Scientist: The target is an Actinomycetes plasmid stabilization system protein, with this sequence: MNWHVSRSPHTIDAILGLPVEAQLALLDLIEALEVDPYAVSEPYGIDDKITRQASFGEHGLLVMLVNPLTSRITPLSFMWTG

The starting minibinder is: NMTEEEIAEEFAEVIKKYFKEKTGVELPPMDSAEEVLDLGSLLLYLDPNHEEARELFEKLEEAIKQQ

Predicted structure:
Amino acid sequence: MNWHVSRSPHTIDAILGLPVEAQLALLDLIEALEVDPYAVSEPYGIDDKITRQASFGEHGLLVMLVNPLTSRITPLSFMWTG
Amino acid sequence: NMTEEEIAEEFAEVIKKYFKEKTGVELPPMDSAEEVLDLGSLLLYLDPNHEEARELFEKLEEAIKQQ
């Protein structure tokens, strides 16, 4: 069904540390991830189907763990170079 | 005998080390046994022969059922 992107307190704090432009772009990415993470992400390093990356906006990169067993996505890091 | 909380704490440490070595990035804190089982299942998917993780996964499932 739909996927769920984890929003732990630590994850929320990391998101709130981004510029508003980045936060808005990330919301768009999260919506896409919850539909199909494999459609919008690429392998982060060796393709193990789990450790993946996705861009958001012009300057954002999300690294995450995608768990197909539970349909859950765990963000690991958010980078914004703008 | 270990409690659910003690099992979850030990398992979380195993999971954190595994994914730190794999990704180079620190995991966010795991605040519940369900989060531990979620990421633990992912570890076992990637490394089905991880004996310590398998044992802790089974122990945690057992501890939750006994509530």

Colleague: All the structures and binding changes here are computed predictions, not measurements.

Scientist: The first trial makes D38Q and L42I in the binder. Is the pair predicted to help, hurt or be neutral?

Colleague: It hurts, so the starting design remains our template, the best design so far. Both mutations lie in helix 2. Asp38 hydrogen-bonds to the target's Asn67 and Thr70 and rests against Thr70 and Arg72, whereas the longer, uncharged glutamine keeps only hydrogen bonding to Asn67. Ile42 meets the same target residues as leucine: Ile50, Leu65 and Asn67. That points toward position 38, though neither mutation is isolated.

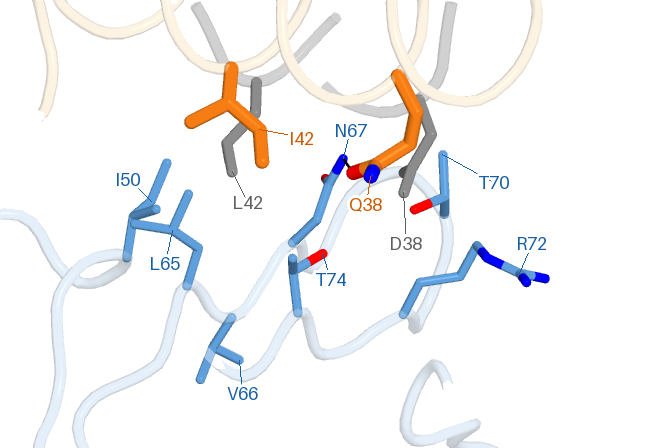
D38Q and L42I near the target's Ile50, Leu65, Asn67 and Thr70, with old side chains gray, new ones orange and target residues blue. The close-ups each come from a single predicted structure, whose polar contacts are dashed; the text follows the consensus of the predictions, so the two can differ.

Scientist: Does E34D strengthen or weaken the modelled complex?

Colleague: It does neither, and the template stays. Glu34, in helix 2 of the binder, has no stable partner on the target. Aspartate keeps the negative charge and only grazes the target's Arg72.

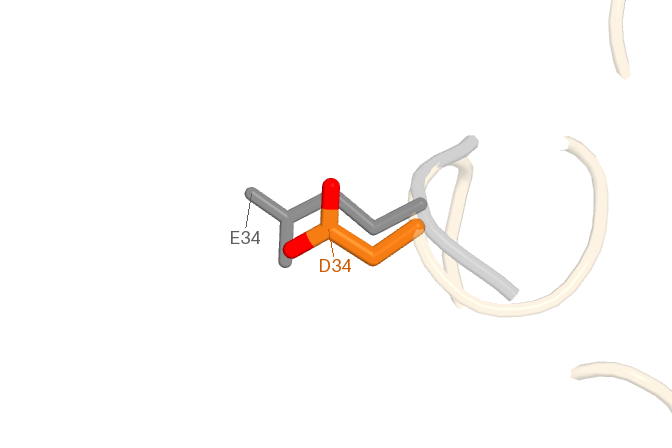
E34D, with no target residue near enough to be drawn.

Scientist: True or false: relative to the template, T23R with F57Y is predicted to favor binding.

Colleague: True, by a large margin, and both enter the template. In binder helix 1, Thr23 lies against the target's Leu76, while Arg23 forms a salt bridge with the target's Asp48, replacing the one from binder Lys22. Position 57, in helix 3, has no lasting target contact before or after. Arginine looks the likelier contributor, but this trial cannot separate them.

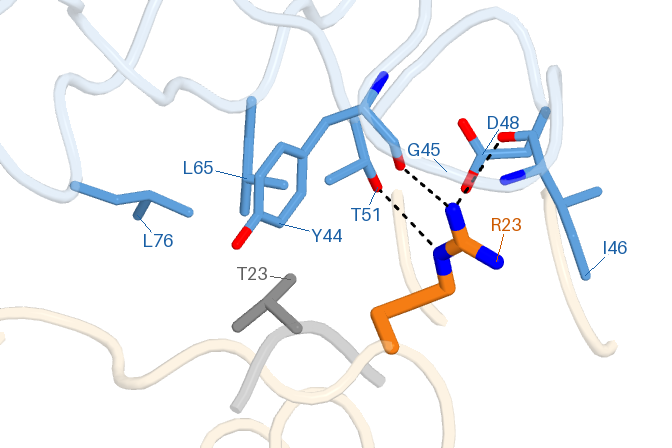
T23R with the target's Tyr44, Ile46, Asp48, Thr51 and Leu76.

Scientist: How do the predictions rate R23Q: helpful, harmful or neutral?

Colleague: Harmful, so Arg23 stays. Glutamine loses the salt bridge and merely brushes the target's Asp48 and Thr51. A new bridge from binder Glu34 to target Arg72 does not make up the difference. Since glutamine is also fairly long and polar, this suggests that arginine's charge or extra reach matters.

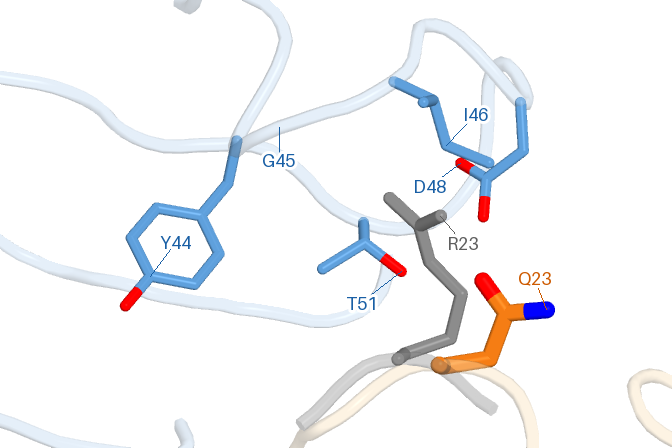
R23Q beside the target's Asp48 and Thr51.

Scientist: Do F19Y, L27F and L46H together strengthen or weaken the predicted complex?

Colleague: They weaken it, and none is kept. Tyr19 in helix 1 still meets the target's Leu65, and Phe27 in the following loop presses more closely on the target's Leu65 and Leu76. In helix 2, Leu46 touches the target's Asp48 and Ile50, but histidine retains only Ile50. Binder Asp31 also gains contacts with target Pro9 and His10, so added contacts do not guarantee improvement. Which mutation is responsible is unclear.

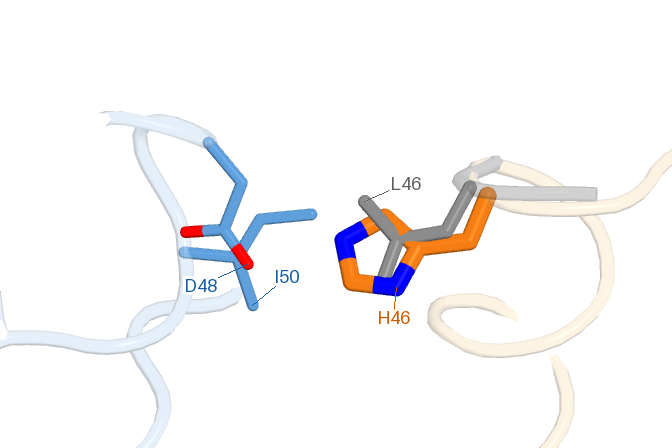
L46H beside the target's Asp48 and Ile50.

Scientist: True or false: E26I, D38M and L46M would favor binding in the model.

Colleague: False; predicted binding is about the same, and the template stands. Binder loop position 26 skims the target's Leu76 either way. Met38 gives up aspartate's hydrogen bonds and its salt bridge to target Arg72, and simply leans on target Thr70. Met46 keeps the target's Ile50 but loses Asp48. New packing by binder Arg23 and Tyr45 may compensate, but the contacts don't really explain why so much loss is tolerated.

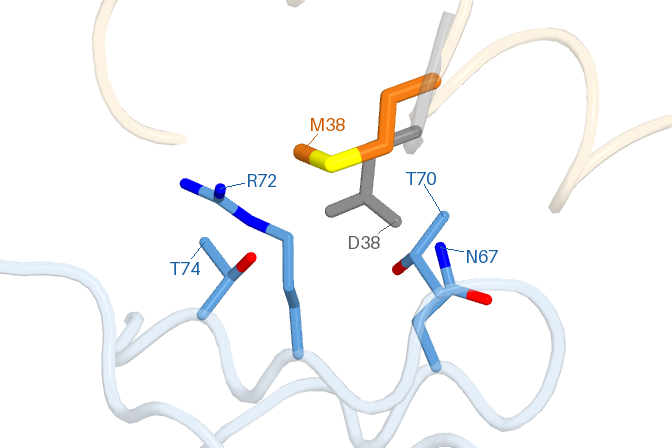
D38M with the target's Asn67, Thr70 and Arg72.

Scientist: Rate S41E for predicted binding: does it help, hurt or leave it alone?

Colleague: It is neutral and isn't carried forward. Ser41 in helix 2 hydrogen-bonds to the target's Asn67, while glutamate lies against the target's Leu69. Binder Asp38 loses some hydrogen bonding too, and Arg23 and Tyr45 gain packing, so this may be a roughly even trade.

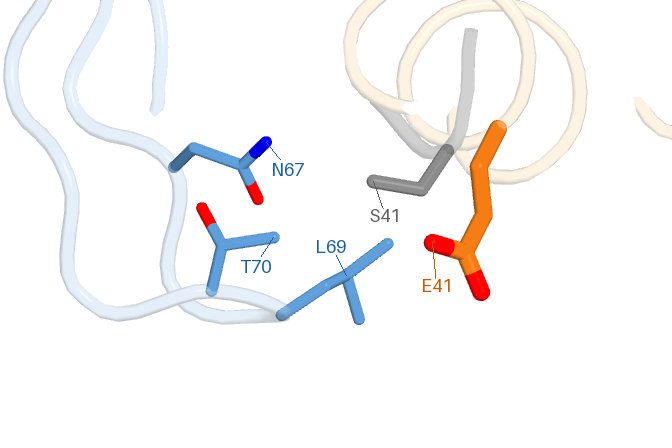
S41E near the target's Asn67, Leu69 and Thr70.

Scientist: Is the complex expected to be stronger or weaker with V25P, L39F and L43F?

Colleague: Much weaker, so the template is unchanged. Val25 in the binder's loop touches the target's Tyr44 and Leu76, and proline keeps only Leu76. In helix 2, Phe39 adds target Leu65 to its contact with Thr74, while binder Phe19 loses Leu65. Position 43 stays off the interface. Proline may constrain the loop, or the new rings may crowd their neighbors.

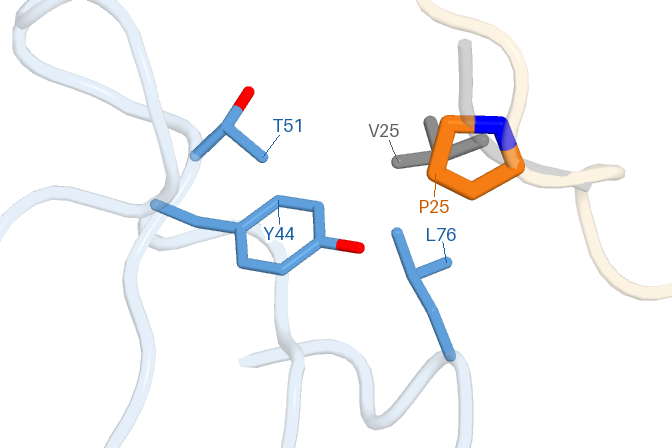
V25P with the target's Tyr44, Thr51 and Leu76.

Scientist: True or false: Y45F is predicted to favor binding over the template.

Colleague: True, and Phe45 joins the template. This helix 2 ring sits against the target's Ile50 with or without its hydroxyl. Elsewhere, binder Glu34 gains a salt bridge to target Arg72, and binder Asp38 settles against target Thr70. Plausibly, the less polar ring better suits the hydrophobic surface at Ile50.

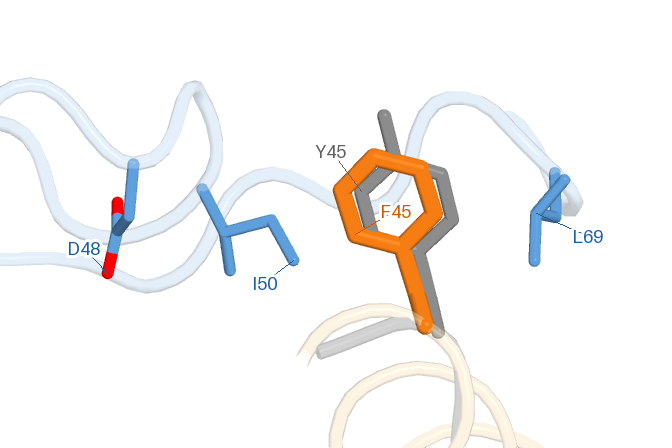
Y45F near the target's Asp48, Ile50 and Leu69.

Scientist: Do L27H, S41L and L46V come out as helpful, harmful or neutral?

Colleague: Very harmful to predicted binding, and all are dropped. Binder Leu27 spans the target's Leu65 and Leu76, but the more polar histidine holds only Leu76. Leu41 exchanges serine's hydrogen bond to target Asn67 for contact with Leu69, and the shorter Val46 loses target Asp48. The binder's Glu34 salt bridge also goes. Any of these losses could contribute.

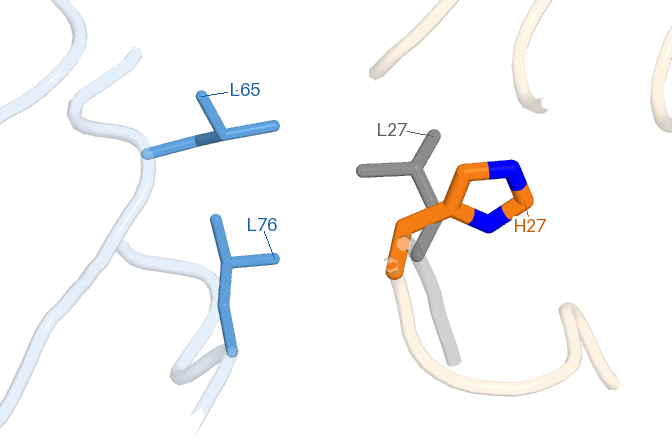
L27H beside the target's Leu65 and Leu76.

Scientist: Does L46I alone strengthen or weaken the modelled complex?

Colleague: It weakens it greatly, so Leu46 stays. Isoleucine keeps the target's Ile50 but loses Asp48, and binder Asp38 no longer rests against target Thr70. Leucine and isoleucine are the same size and similarly hydrophobic, so shape is the likely issue: branching next to the backbone seems to fit poorly in this template.

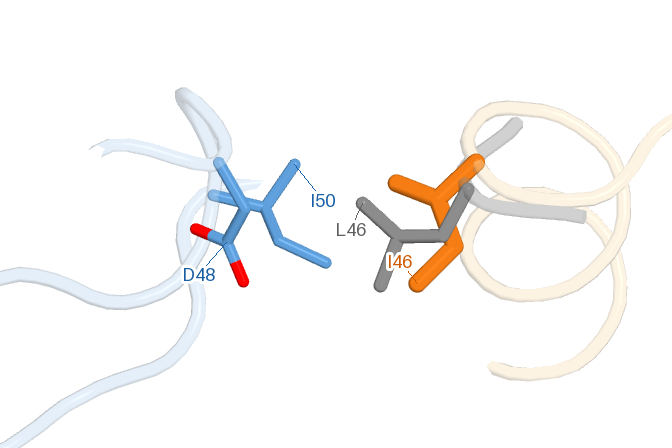
L46I beside the target's Asp48 and Ile50.

Scientist: True or false: R23F would be expected to favor binding.

Colleague: False; it is predicted to disfavor binding strongly, and arginine remains. Phenylalanine cannot form the salt bridge to the target's Asp48. The binder's placement becomes too uncertain to describe new contacts, but the result agrees with R23Q in suggesting that this site prefers a positive charge.

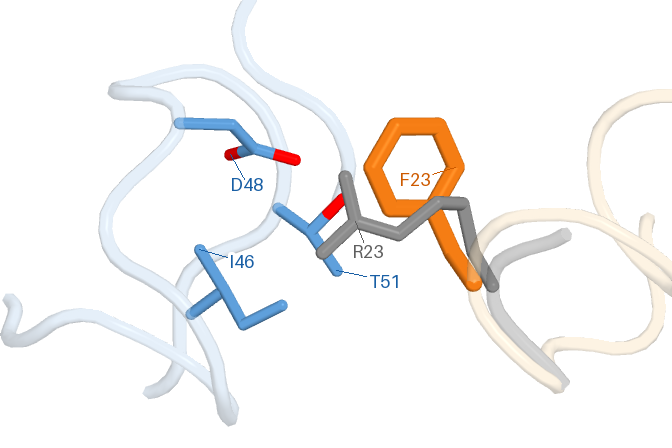
R23F with the target's Ile46, Asp48 and Thr51.

Scientist: Rate E34D on the present template, where Glu34 has its salt bridge: helps, hurts or neutral?

Colleague: Neutral again in the prediction, and Glu34 stays. The shorter aspartate loses the bridge to the target's Arg72 and finds no other steady partner. That bridge apparently adds little, so salt bridges need not be equally valuable.

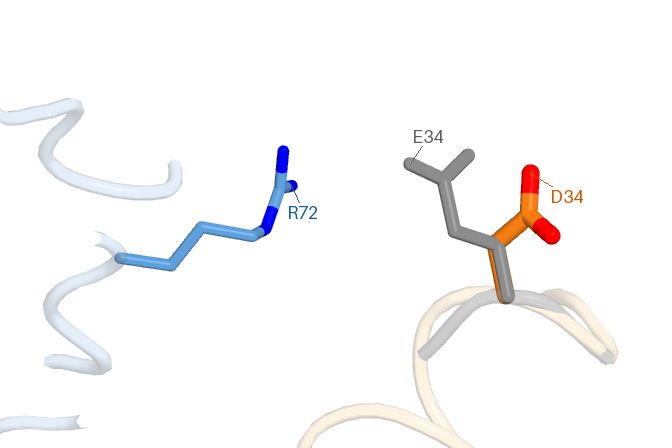
E34D near the target's Arg72.

Scientist: Does D38N with L46I strengthen or weaken the predicted complex?

Colleague: It weakens it, and the pair is set aside. Asn38 preserves aspartate's hydrogen bonds to the target's Asn67 and Thr70. Binder Ile46 again misses target Asp48, and binder Val25 loses target Tyr44. The setback is smaller than with L46I alone, which hints that asparagine offsets some of the cost.

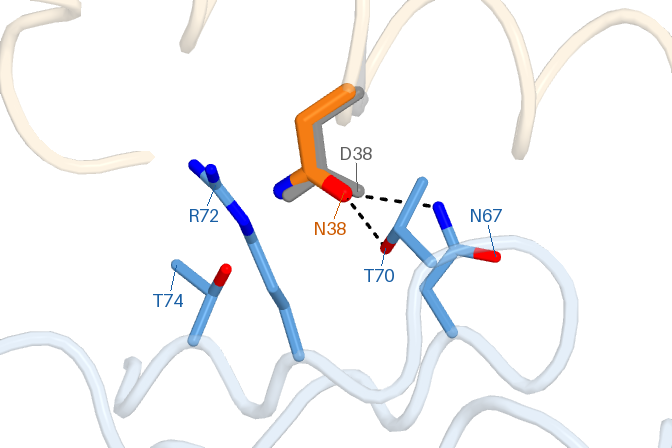
D38N with the target's Asn67, Thr70 and Arg72.

Scientist: True or false: P28A would improve predicted binding.

Colleague: False; predicted binding is far worse, so Pro28 is retained. This binder loop residue lies against the target's Thr74, whereas alanine meets the target's His10. Binder Glu34 also loses its bridge, and binder Asp38 its packing against target Thr70. Proline restricts the backbone, so it may hold the loop in a shape that suits the wider interface.

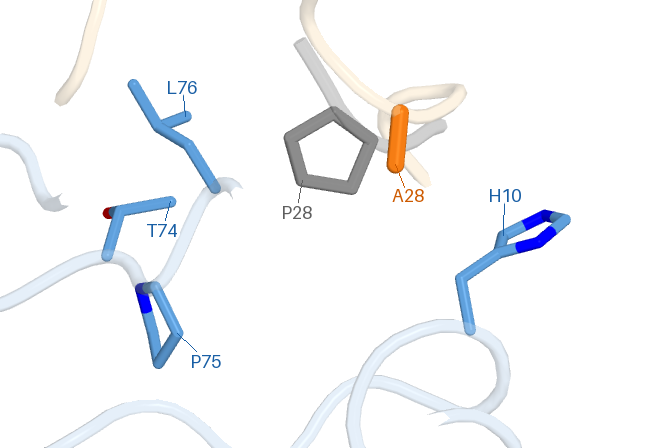
P28A near the target's His10, Thr74 and Leu76.

Scientist: Is L27V predicted to help, hurt or make no difference?

Colleague: It helps, and Val27 enters the template. Leucine sits firmly against the target's Leu65 and Leu76, while valine only grazes them, and binder Pro28 shifts from target Thr74 to Leu76. The contacts don't explain the gain. Perhaps a smaller hydrophobic residue lets the loop settle more comfortably.

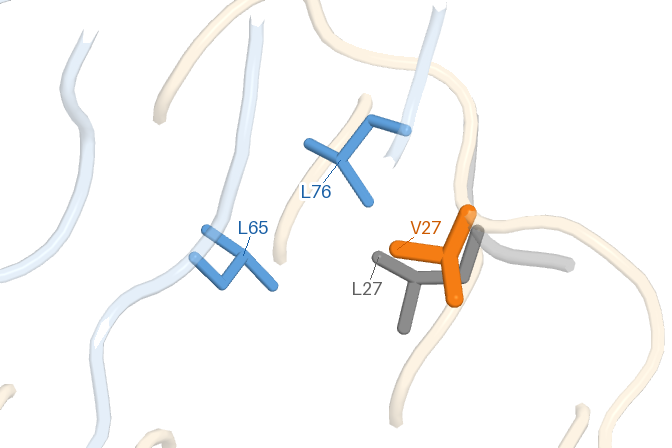
L27V beside the target's Leu65 and Leu76.

Scientist: Do P29T, D38Y and L39A make the modelled complex stronger or weaker?

Colleague: Far weaker, and none is kept. In the template, loop residue Pro29 touches target His10, Asp38 hydrogen-bonds to target Asn67 and Thr70, and Leu39 covers target Thr74. The mutant cannot be placed reliably, so its contacts are unknown. A looser loop, a bulky ring at a polar site and lost hydrophobic packing are all possible causes.

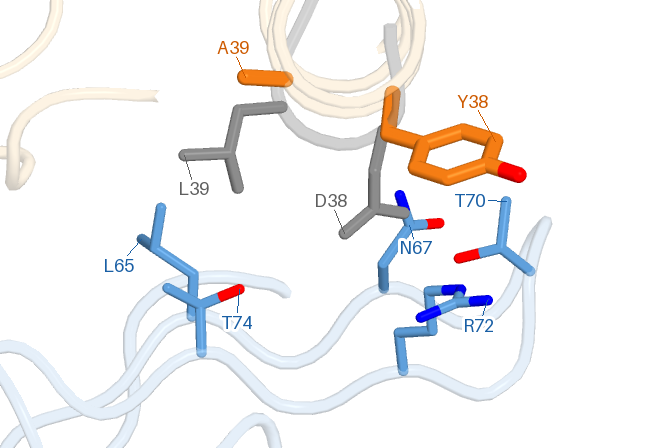
D38Y and L39A with the target's Asn67, Thr70, Arg72 and Thr74.

Scientist: True or false: D38N, L42A and L46I together are predicted to favor binding.

Colleague: True, and all three enter the template. Asn38 keeps the hydrogen bonds to the target's Asn67 and Thr70. Leu42 lies against the target's Ile50, Leu65 and Asn67, while alanine just brushes Ile50 and Asn67. Binder Ile46 now reaches target Asp48 as well as Ile50, and binder Arg23 adds hydrogen bonds to the target's Thr51 and the backbone of its Tyr44.

Scientist: Why does that differ from D38N with L46I?

Colleague: Position 42 is a helical turn from 46, so shrinking it may let isoleucine seat properly. But this binder also carries Val27, so alanine cannot take sole credit.

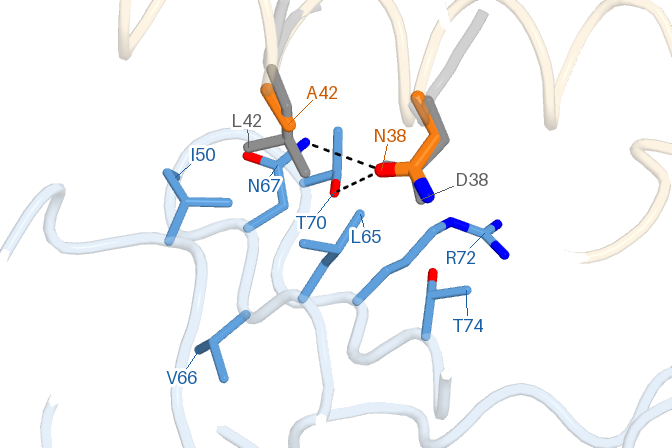
D38N and L42A with the target's Ile50, Leu65, Asn67 and Thr70.

Scientist: Rate E26V, A42V and F45W together: helpful, harmful or neutral?

Colleague: Very harmful in the prediction, so the template holds. Position 26 still skims the target's Leu76, and Val42 makes fuller contact with the target's Ile50 and Asn67. Phe45 touches the target's Lys49, Ile50, Pro68 and Leu69, but tryptophan keeps only Ile50 and Leu69. Binder Pro28 also loses target Thr74. Added bulk on helix 2 may disturb the fit, though no mutation is isolated.

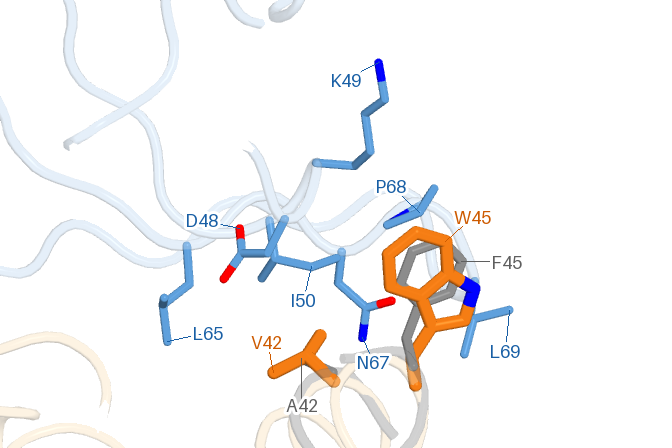
F45W and A42V with the target's Lys49, Ile50, Asn67, Pro68 and Leu69.

Scientist: Which design comes out best overall?

Colleague: The one carrying T23R, L27V, D38N, L42A, Y45F, L46I and F57Y. It is predicted to bind far better than the start, and its interface is modelled with confidence. Its sequence is: NMTEEEIAEEFAEVIKKYFKEKRGVEVPPMDSAEEVLNLGSALLFIDPNHEEARELYEKLEEAIKQQ

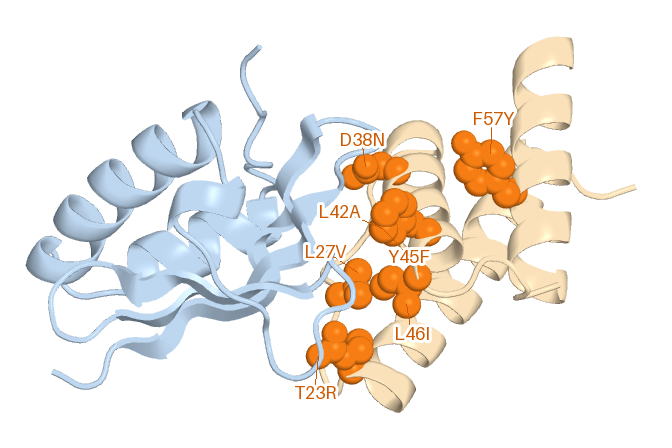
The whole final complex, with the target pale blue, the binder pale orange and side chains that differ from the start as orange spheres.

Scientist: So what does this target want from a binder?

Colleague: The predictions most clearly favor arginine at binder position 23, pairing with the target's Asp48 and hydrogen-bonding to its Thr51 and nearby backbone. They also favor hydrophobic cover of the target's strands: binder Phe19 on Leu65, Val25 on Leu76 and the nearby loop's Tyr44, and Leu39 on Thr74. The binder's loop does best with valine at 27 and proline at 28, with Pro28 and Pro29 lying against target His10.

On helix 2, the favored design has Asn38 and Ser41 hydrogen-bonding to target Asn67, although some variants lose those bonds at little cost. Phenylalanine at 45 suits the patch around target Ile50 and Leu69. Position 46 favors an aliphatic side chain that reaches both Asp48 and Ile50 on the target. Leucine does so in the earlier templates, and isoleucine succeeds only in the design that also has Val27, Asn38 and Ala42. The salt bridge from binder Glu34 appears dispensable.

The predictions argue against replacing Arg23 with an uncharged residue, swapping Pro28 for alanine, or making L46I alone. Combinations that put larger aromatic rings on helix 2 also fare badly, though the blame there is uncertain. Overall, they favor side chains that fit well together over ones that simply touch more of the target.